# Mutations in a nanobody designed against an archaeal SecB

Target, preprotein translocase subunit SecB from a Candidatus Woesearchaeota archaeon: MPIIGHQITKILGKRGEPEKNLKINANVELKDVRKHDVFIAGDKKPSLDFEFEFTIKYGETAGGININGILFYTGDKAELDKLDKMWKKDKKLEPDMVIGVLNRAMELGYIESIPLSERLRLPPPMRLPHFVKEENQKK

Starting nanobody (VHH): EVQLVESGGGLVQAGESLRLSCAASGSDSVFFSMGWYRQPPGKQREGVAAILLYGNEEYAESVKGRFAISKANAKNTVYLQMNSLRPEDTAVYYCKVKENVLDYWGQGTQVTVSS

Predicted structure:
């Protein structure tokens, strides 16, 4: 797997004024990419660090969660050097790689947000599994 | 480099509708957001609507319920349906897309709403 670790660098949570019919929106943004050697389980590994910001917005006034972090993407050193040069020149990377990184960042952001939402007494940021009965009985 | 082609602006009467479109070309990259900003006469550019990578839609408070943003992923095209237009919606409307960390802007299209 090309992503070998992560670091959360900032967590912010805010509870605001309650709203009816709360709409919950999550987003992730790529902030920067840097070449960096990381130390994982005693081993030094070449890495391309993907800095991201994950955000949950609870309606307009009910609250929010912001998480900044870094994903450690490893690979062949020559490949990482090429990707670093491409980023520095044009701020571009392969679309499939970017999507994969952002999906991982979204997963991490949701995971970190579950206990934060509970501490702020906000709903969990995604639909949790539950048992259901036949739909038509309720509408 | 991303190239943006905007269309659909014009002069309309208050209460009428317009549909803006913006086609992004010159890249097969992932767009983190696609959206619309506007610059009213004598004011700073302000956000109108955006659609984010995972499908979330954001709207300025002044246009909620009247404007609807949508996109056609296969065409890298974003649309702004503007209903119940008011004179205060008069502005130059700019398409914006975000590719990775870079913002790209269209040239702008004039929307004028007369009383």
């Amino acid at each position: 797997m090309p992503i070998i670790g992560h670091q959360i660098t900032k967590i912010l949570g805010k509870r605001g004024e309650p709203e009816k019919n709360l709409k919950i929106n999550a987003n992730v943004e790529l902030k920067d990419v840097r070449k960096h050697d990381v130390f994982i389980a005693g081993d030094k590994k070449p890495s391309l660090d993907f800095e991201f910001e994950f955000t949950i917005k609870y309606g307009e006034t009910a609250g929010g969660i912001n998480i900044n972090g870094i994903l450690f993407y490893t690979g062949d050193k020559a490949e990482l050097d090429k990707l670093d040069k491409m980023w520095k020149k044009d701020k571009k990377l392969e679309p499939d790689m970017v999507i994969g990184v952002l999906n991982r960042a979204m997963e991490l952001g949701y995971i970190e947000s579950i206990p934060l939402s509970e501490r702020l007494r906000l709903p969990p940021p995604m639909r949790l599994p539950h048992f259901v009965k036949e739909e038509n009985q309720k509408k | 480099e991303v190239q943006l082609v905007e269309s659909g602006g014009g002069l309309v009467q208050a209460g009428e509708s317009l549909r803006l479109s913006c086609a992004a070309s010159g890249s097969d990259s992932v767009f983190f957001s696609m959206g619309w900003y506007r610059q009213p006469p004598g004011k700073q550019r302000e956000g109108v609507a955006a659609i984010l990578l995972y499908g979330n839609e954001e709207y300025a408070e002044s246009v909620k319920g009247r404007f609807a943003i949508s996109k056609a992923n296969a065409k890298n095209t974003v649309y702004l349906q503007m209903n119940s237009l008011r004179p205060e919606d008069t502005a130059v409307y700019y398409c914006k897309v975000k590719e990775n960390v870079l913002d790209y802007w269209g040239q702008g299209t004039q929307v004028t709403v007369s009383s």

The site on the target comprised a strand running from N25 to D32, helical residues including W87, P95, V98, I99, L102 and M106, and the loop K91–L93. In the starting model, the nanobody's CDR1 lay against the helical surface, CDR2 along the strand, and CDR3 beside target W87 and the loop.

All structures and binding outcomes here were computed, and none was measured. Both chains are numbered sequentially, without an antibody numbering scheme. Mutations always refer to the binder, and each design was compared with its parent, the best design up to that point.

## L52N

L52N in CDR2 was predicted to be tolerated. Asparagine kept the leucine's packing against target N27 and added a hydrogen bond to it, while binder Y54 lost its bond to the backbone of target L102. These changes may have cancelled, and the starting design remained the parent.

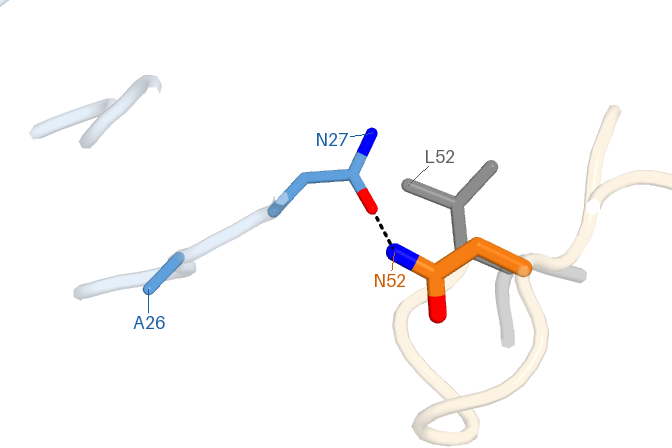
L52N beside target A26 and N27, with the old side chain in gray, the new one in orange and target residues in blue. The close-ups each come from a single predicted structure, whose polar contacts are dashed; the description keeps to bonds found in a majority of the models.

## Y54M

Y54M, also in CDR2, was predicted to be advantageous and was carried forward. Tyrosine had packed on target V28 and M106 and hydrogen-bonded to target N103 and the L102 backbone. Methionine gave up those bonds but kept the packing, extended it to target A26 and N27, and bonded to N27 through its own backbone. A flexible side chain may have let CDR2 settle against the strand, although binder V30 and N56 each lost a contact.

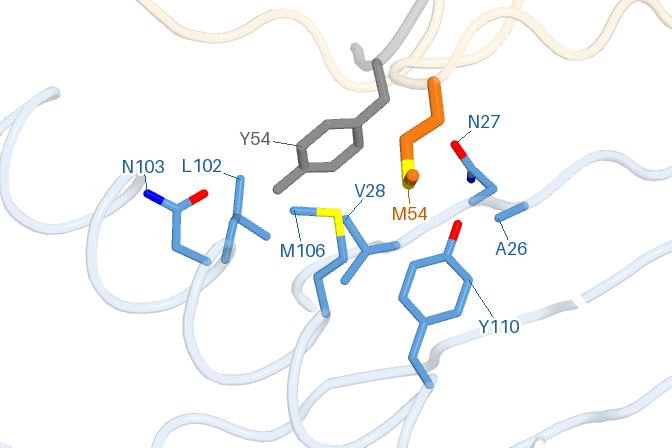
Y54M with target A26, N27, V28, L102, N103 and M106.

## M54F

With M54F, the design was expected to be a weaker binder. Phenylalanine retained target V28 and M106 but lost the contacts with A26 and N27, while binder V30 and N56 recovered theirs. Methionine was kept. Since it outperformed both aromatic residues, shape and flexibility probably mattered here beyond hydrophobicity alone.

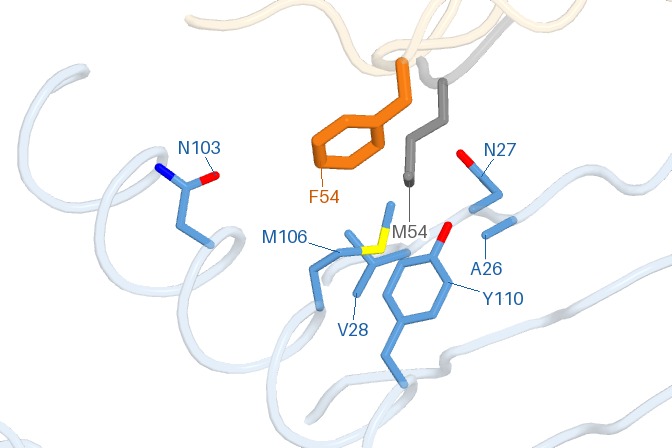
M54F with target A26, N27, V28 and M106.

## N100F + V101E

The CDR3 pair N100F + V101E was predicted to be severely damaging. In the parent, both residues packed on target W87, and N100 hydrogen-bonded to the backbone of target K91. The variant could not be placed reliably. A bulky ring at position 100 or a charge against the tryptophan could each have been responsible.

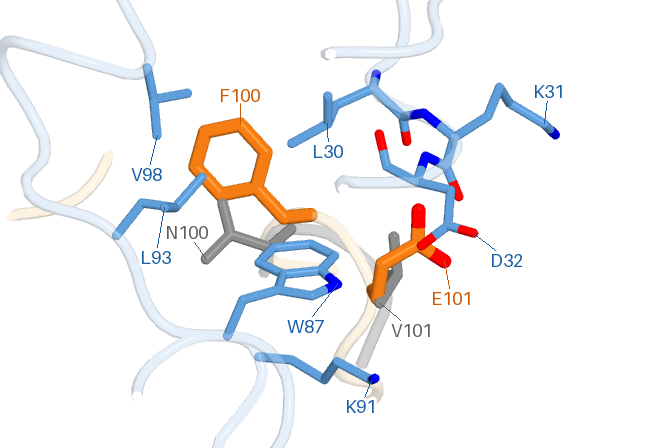
N100F + V101E laid onto the parent's pose, near target L30, W87 and K91.

## D28N + Y104E

D28N in CDR1, combined with Y104E in CDR3, gave what was expected to be a much weaker binder. The original residues only grazed target P95 and K92, respectively, yet no dependable complex was obtained for the variant. Such marginal contacts did not explain the loss.

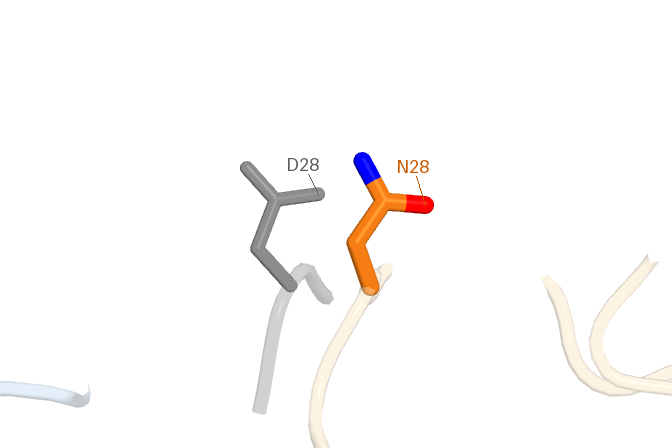
D28N laid onto the parent's pose, with no target residue near enough to be drawn.

## V30I + F32Y

V30I + F32Y in CDR1 was predicted to be damaging. Isoleucine extended the valine's contact with target V98 to I99 and L102. Tyrosine kept the phenylalanine's packing on target E29, L30 and L102 but lost V98. Its hydroxyl may have suited this largely nonpolar surface poorly, though the two mutations were not separated.

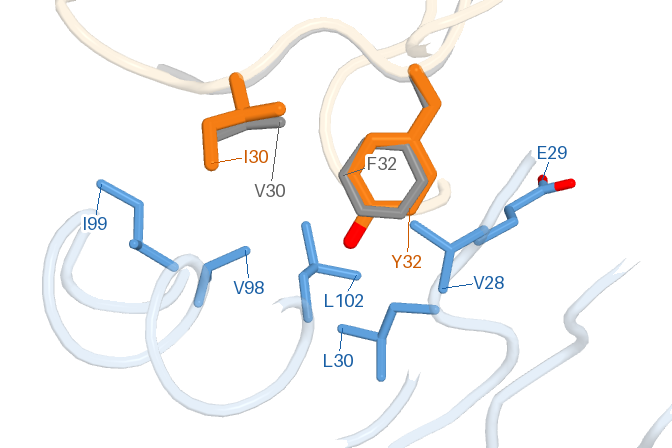
V30I + F32Y with target E29, L30, V98, I99 and L102.

## K98T + L102I

A weaker binder was expected from K98T + L102I in CDR3. Binder K98 had formed a salt bridge with target E29, whereas the short, neutral threonine made no lasting contact. Isoleucine packed on target K91 as leucine had, leaving the lost charge pair as the more visible, but unproven, cause.

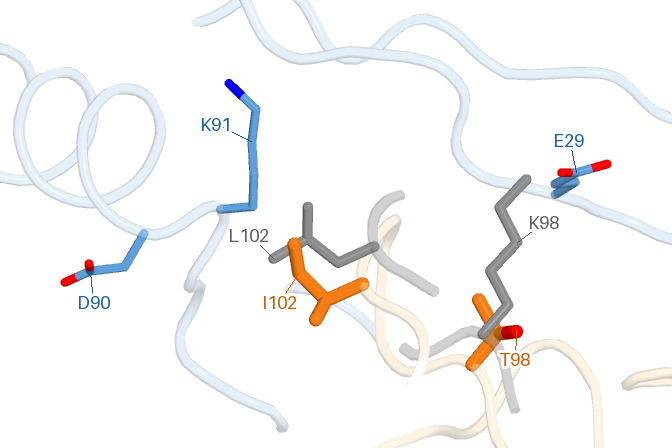
K98T + L102I with target E29, D90 and K91.

## F32E + N100D

F32E + N100D was predicted to be highly damaging, and the complex could not be modelled with confidence. In the parent, F32 lay on target E29, L30, V98 and L102, and N100 on target W87. Carboxylates would be costly to bury there, and aspartate cannot donate the hydrogen bond that asparagine could offer the target K91 backbone.

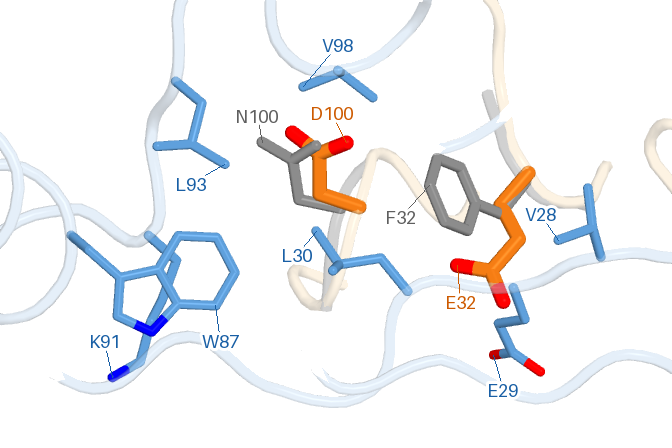
F32E + N100D laid onto the parent's pose, near target E29, L30, W87, K91 and V98.

## S29D + V101L

S29D in CDR1 with V101L in CDR3 was expected to weaken binding. Serine had only brushed target P95, and aspartate gained a salt bridge with target K92. Leucine kept the valine's contact with target W87 but exchanged K91 for K31, and binder L53 gained packing on target V28 and L102. The contacts offered no clear reason for the decline.

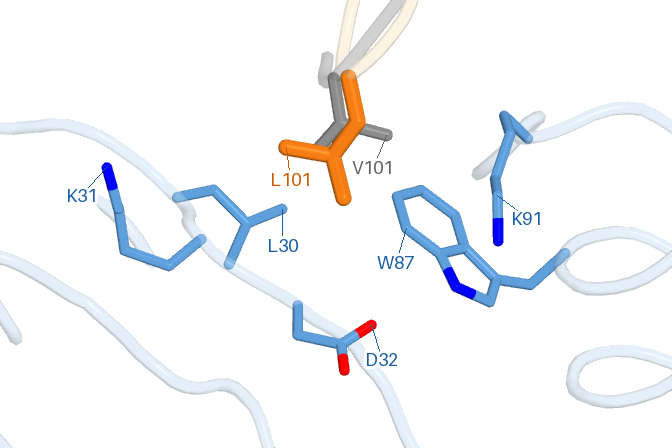
V101L with target L30, K31, W87 and K91.

## L52N + N100Q

L52N + N100Q was expected to be a stronger binder and became the parent. N52 again hydrogen-bonded to target N27. At position 100, the longer glutamine left target W87 and the K91 backbone, packing instead on K92 and V98 and bonding to the L93 backbone. Nearby, binder E99 gained packing on target K92, while F32 lost target E29 and L30. Because L52N alone had been neutral, glutamine's reach was the likelier source of the gain, although that earlier test used a different parent.

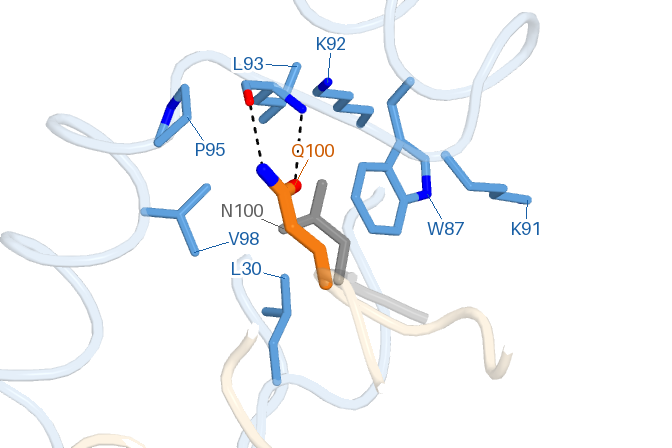
N100Q with target W87, K91, K92, L93 and V98.

## F32Y + E99W

Predicted damage was large for F32Y + E99W. Tyrosine kept target V98 and L102 while trading I99 for L30. In CDR3, tryptophan replaced the glutamate's packing and salt bridge at target K92 with packing on P95, which binder V30 no longer touched. Losing the charge pair plausibly contributed, but F32Y had also appeared in an earlier unfavorable design.

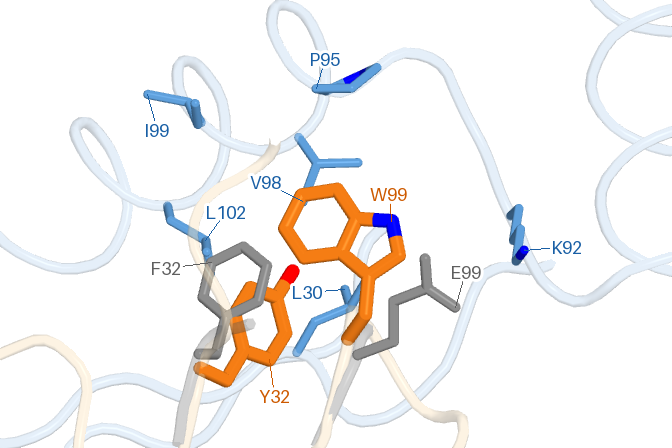
F32Y + E99W with target L30, K92, P95, V98, I99 and L102.

## E57T + Q100G

E57T + Q100G was expected to bind far more weakly, and no trustworthy pose emerged. E57 in CDR2 had been only in glancing contact with target N25, whereas Q100 had engaged target K92, L93 and V98. Glycine removed that side chain and may have loosened CDR3, making it the more probable cause.

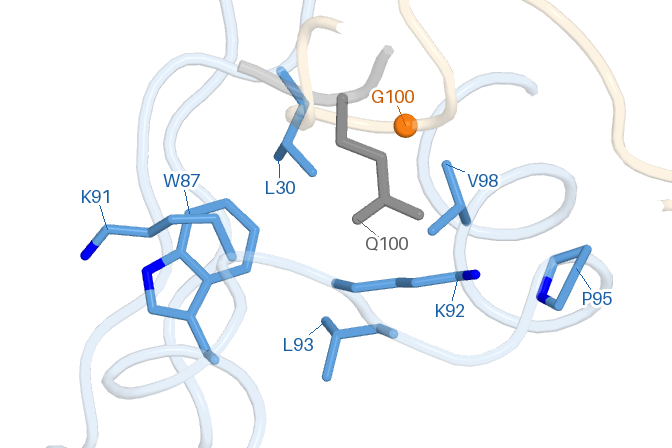
Q100G with target K92, L93 and V98.

## S29T

The conservative CDR1 mutation S29T was predicted to be tolerated, with essentially no change. Both small hydroxyl residues only skimmed target K92, so the added methyl group apparently had little to pack against. The parent kept its serine.

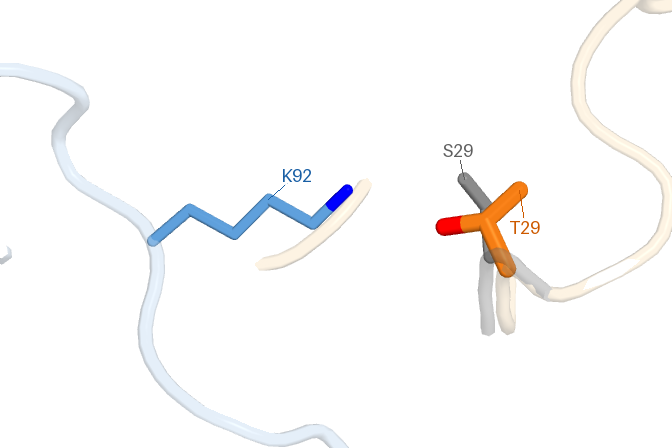
S29T near target K92.

## V30I + Q100M

For V30I + Q100M, the predicted effect was damaging. Isoleucine added target V98 and I99 to the valine's contact with P95. Methionine packed on target W87, K91 and V98 but lost K92 and the hydrogen bond to the L93 backbone. Binder F32 and K98 regained contacts with the strand, while V101 lost target L30. The added packing may not have repaid the missing bond, although V30I could also have contributed.

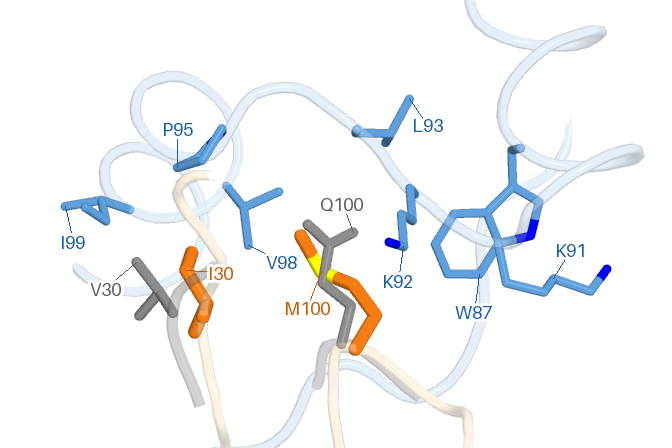
V30I + Q100M with target W87, K91, K92, L93, P95, V98 and I99.

## V101D

V101D alone was predicted to be severely damaging. Valine had nestled among target L30, K31, W87 and K91, and with aspartate the nanobody had no credible placement. Despite the flanking lysines, this pocket appeared to need a nonpolar group, consistent with the earlier result for the pair containing V101E.

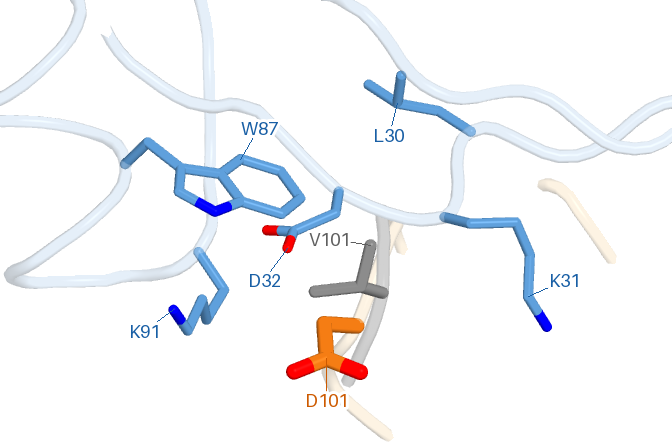
V101D with target L30, K31, W87 and K91.

## F32M + L53M

F32M + L53M was predicted to be advantageous and was adopted. M32 kept only target L102 of the phenylalanine's partners, losing V98 and I99. In CDR2, M53 also reached target L102, where leucine had made no persistent contact. Binder V30 gained packing on target V98, and N52 on target N27. The flexible methionines may have allowed a better overall fit, but neither was tested alone.

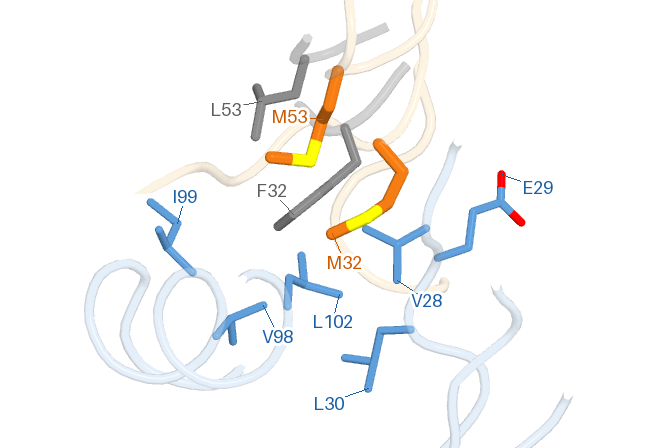
F32M + L53M with target V28, L30, V98, I99 and L102.

## L102D

Binder L102D in CDR3 was expected to give a weaker binder and was not kept. Leucine had packed on target K91, whereas aspartate made only faint contact with D90 and K91 and formed no salt bridge. The lysine's hydrocarbon stem was probably the useful surface, and the acidic D90 may have disfavored another carboxylate.

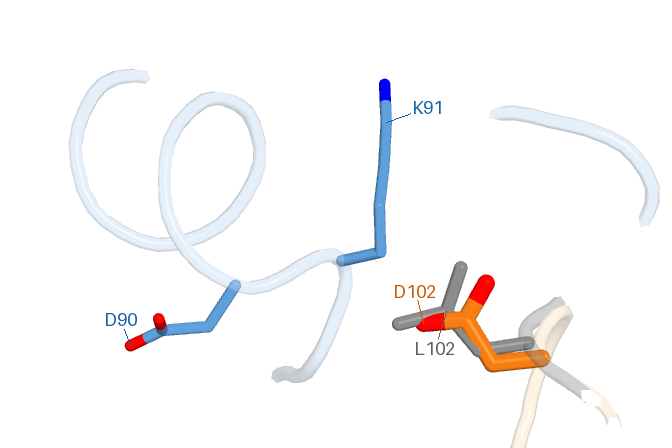
Binder L102D with target D90 and K91.

## Final design

The best design carried F32M + L52N + L53M + Y54M + N100Q. It had a confidently modelled interface and was expected to be a much stronger binder than the starting nanobody.

Final sequence: EVQLVESGGGLVQAGESLRLSCAASGSDSVFMSMGWYRQPPGKQREGVAAINMMGNEEYAESVKGRFAISKANAKNTVYLQMNSLRPEDTAVYYCKVKEQVLDYWGQGTQVTVSS

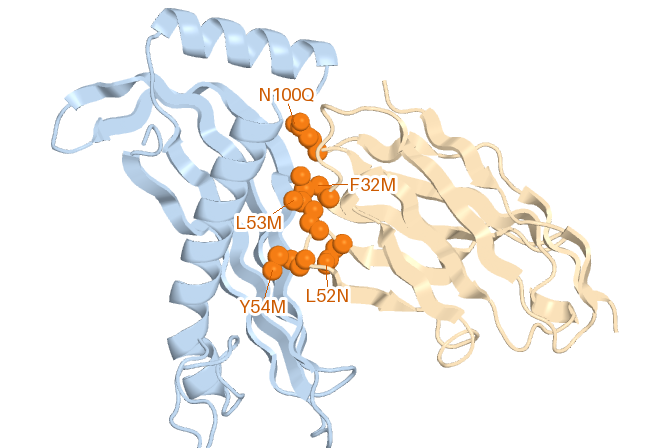
The final complex, with the target in pale blue, the binder in pale orange and side chains that differ from the start as orange spheres.

## What the predictions favored

In CDR3, the predictions favored a compact nonpolar residue at position 101 against target L30 and W87, and leucine at 102 against target K91. Position 100 did best with glutamine, long and polar enough to bond to the target L93 backbone, alongside E99 paired with target K92.

On the helical surface, the preferred set was V30 against target P95, V98 and I99, with flexible methionines at 32 and 53 against target L102 and at 54 against target M106. Small amides at 52 and 56 suited the strand, bonding to target N27 and the A26 backbone, and framework K64 paired with target E60.

The clearest features to avoid were aspartate at binder positions 101 and 102 and an aromatic ring at 54. Acidic residues at 32 or 100, F32Y, V30I, K98T, E99W, D28N, Y104E and replacement of Q100 were disfavored only within paired mutations. Additional packing or a new salt bridge did not by itself ensure stronger predicted binding.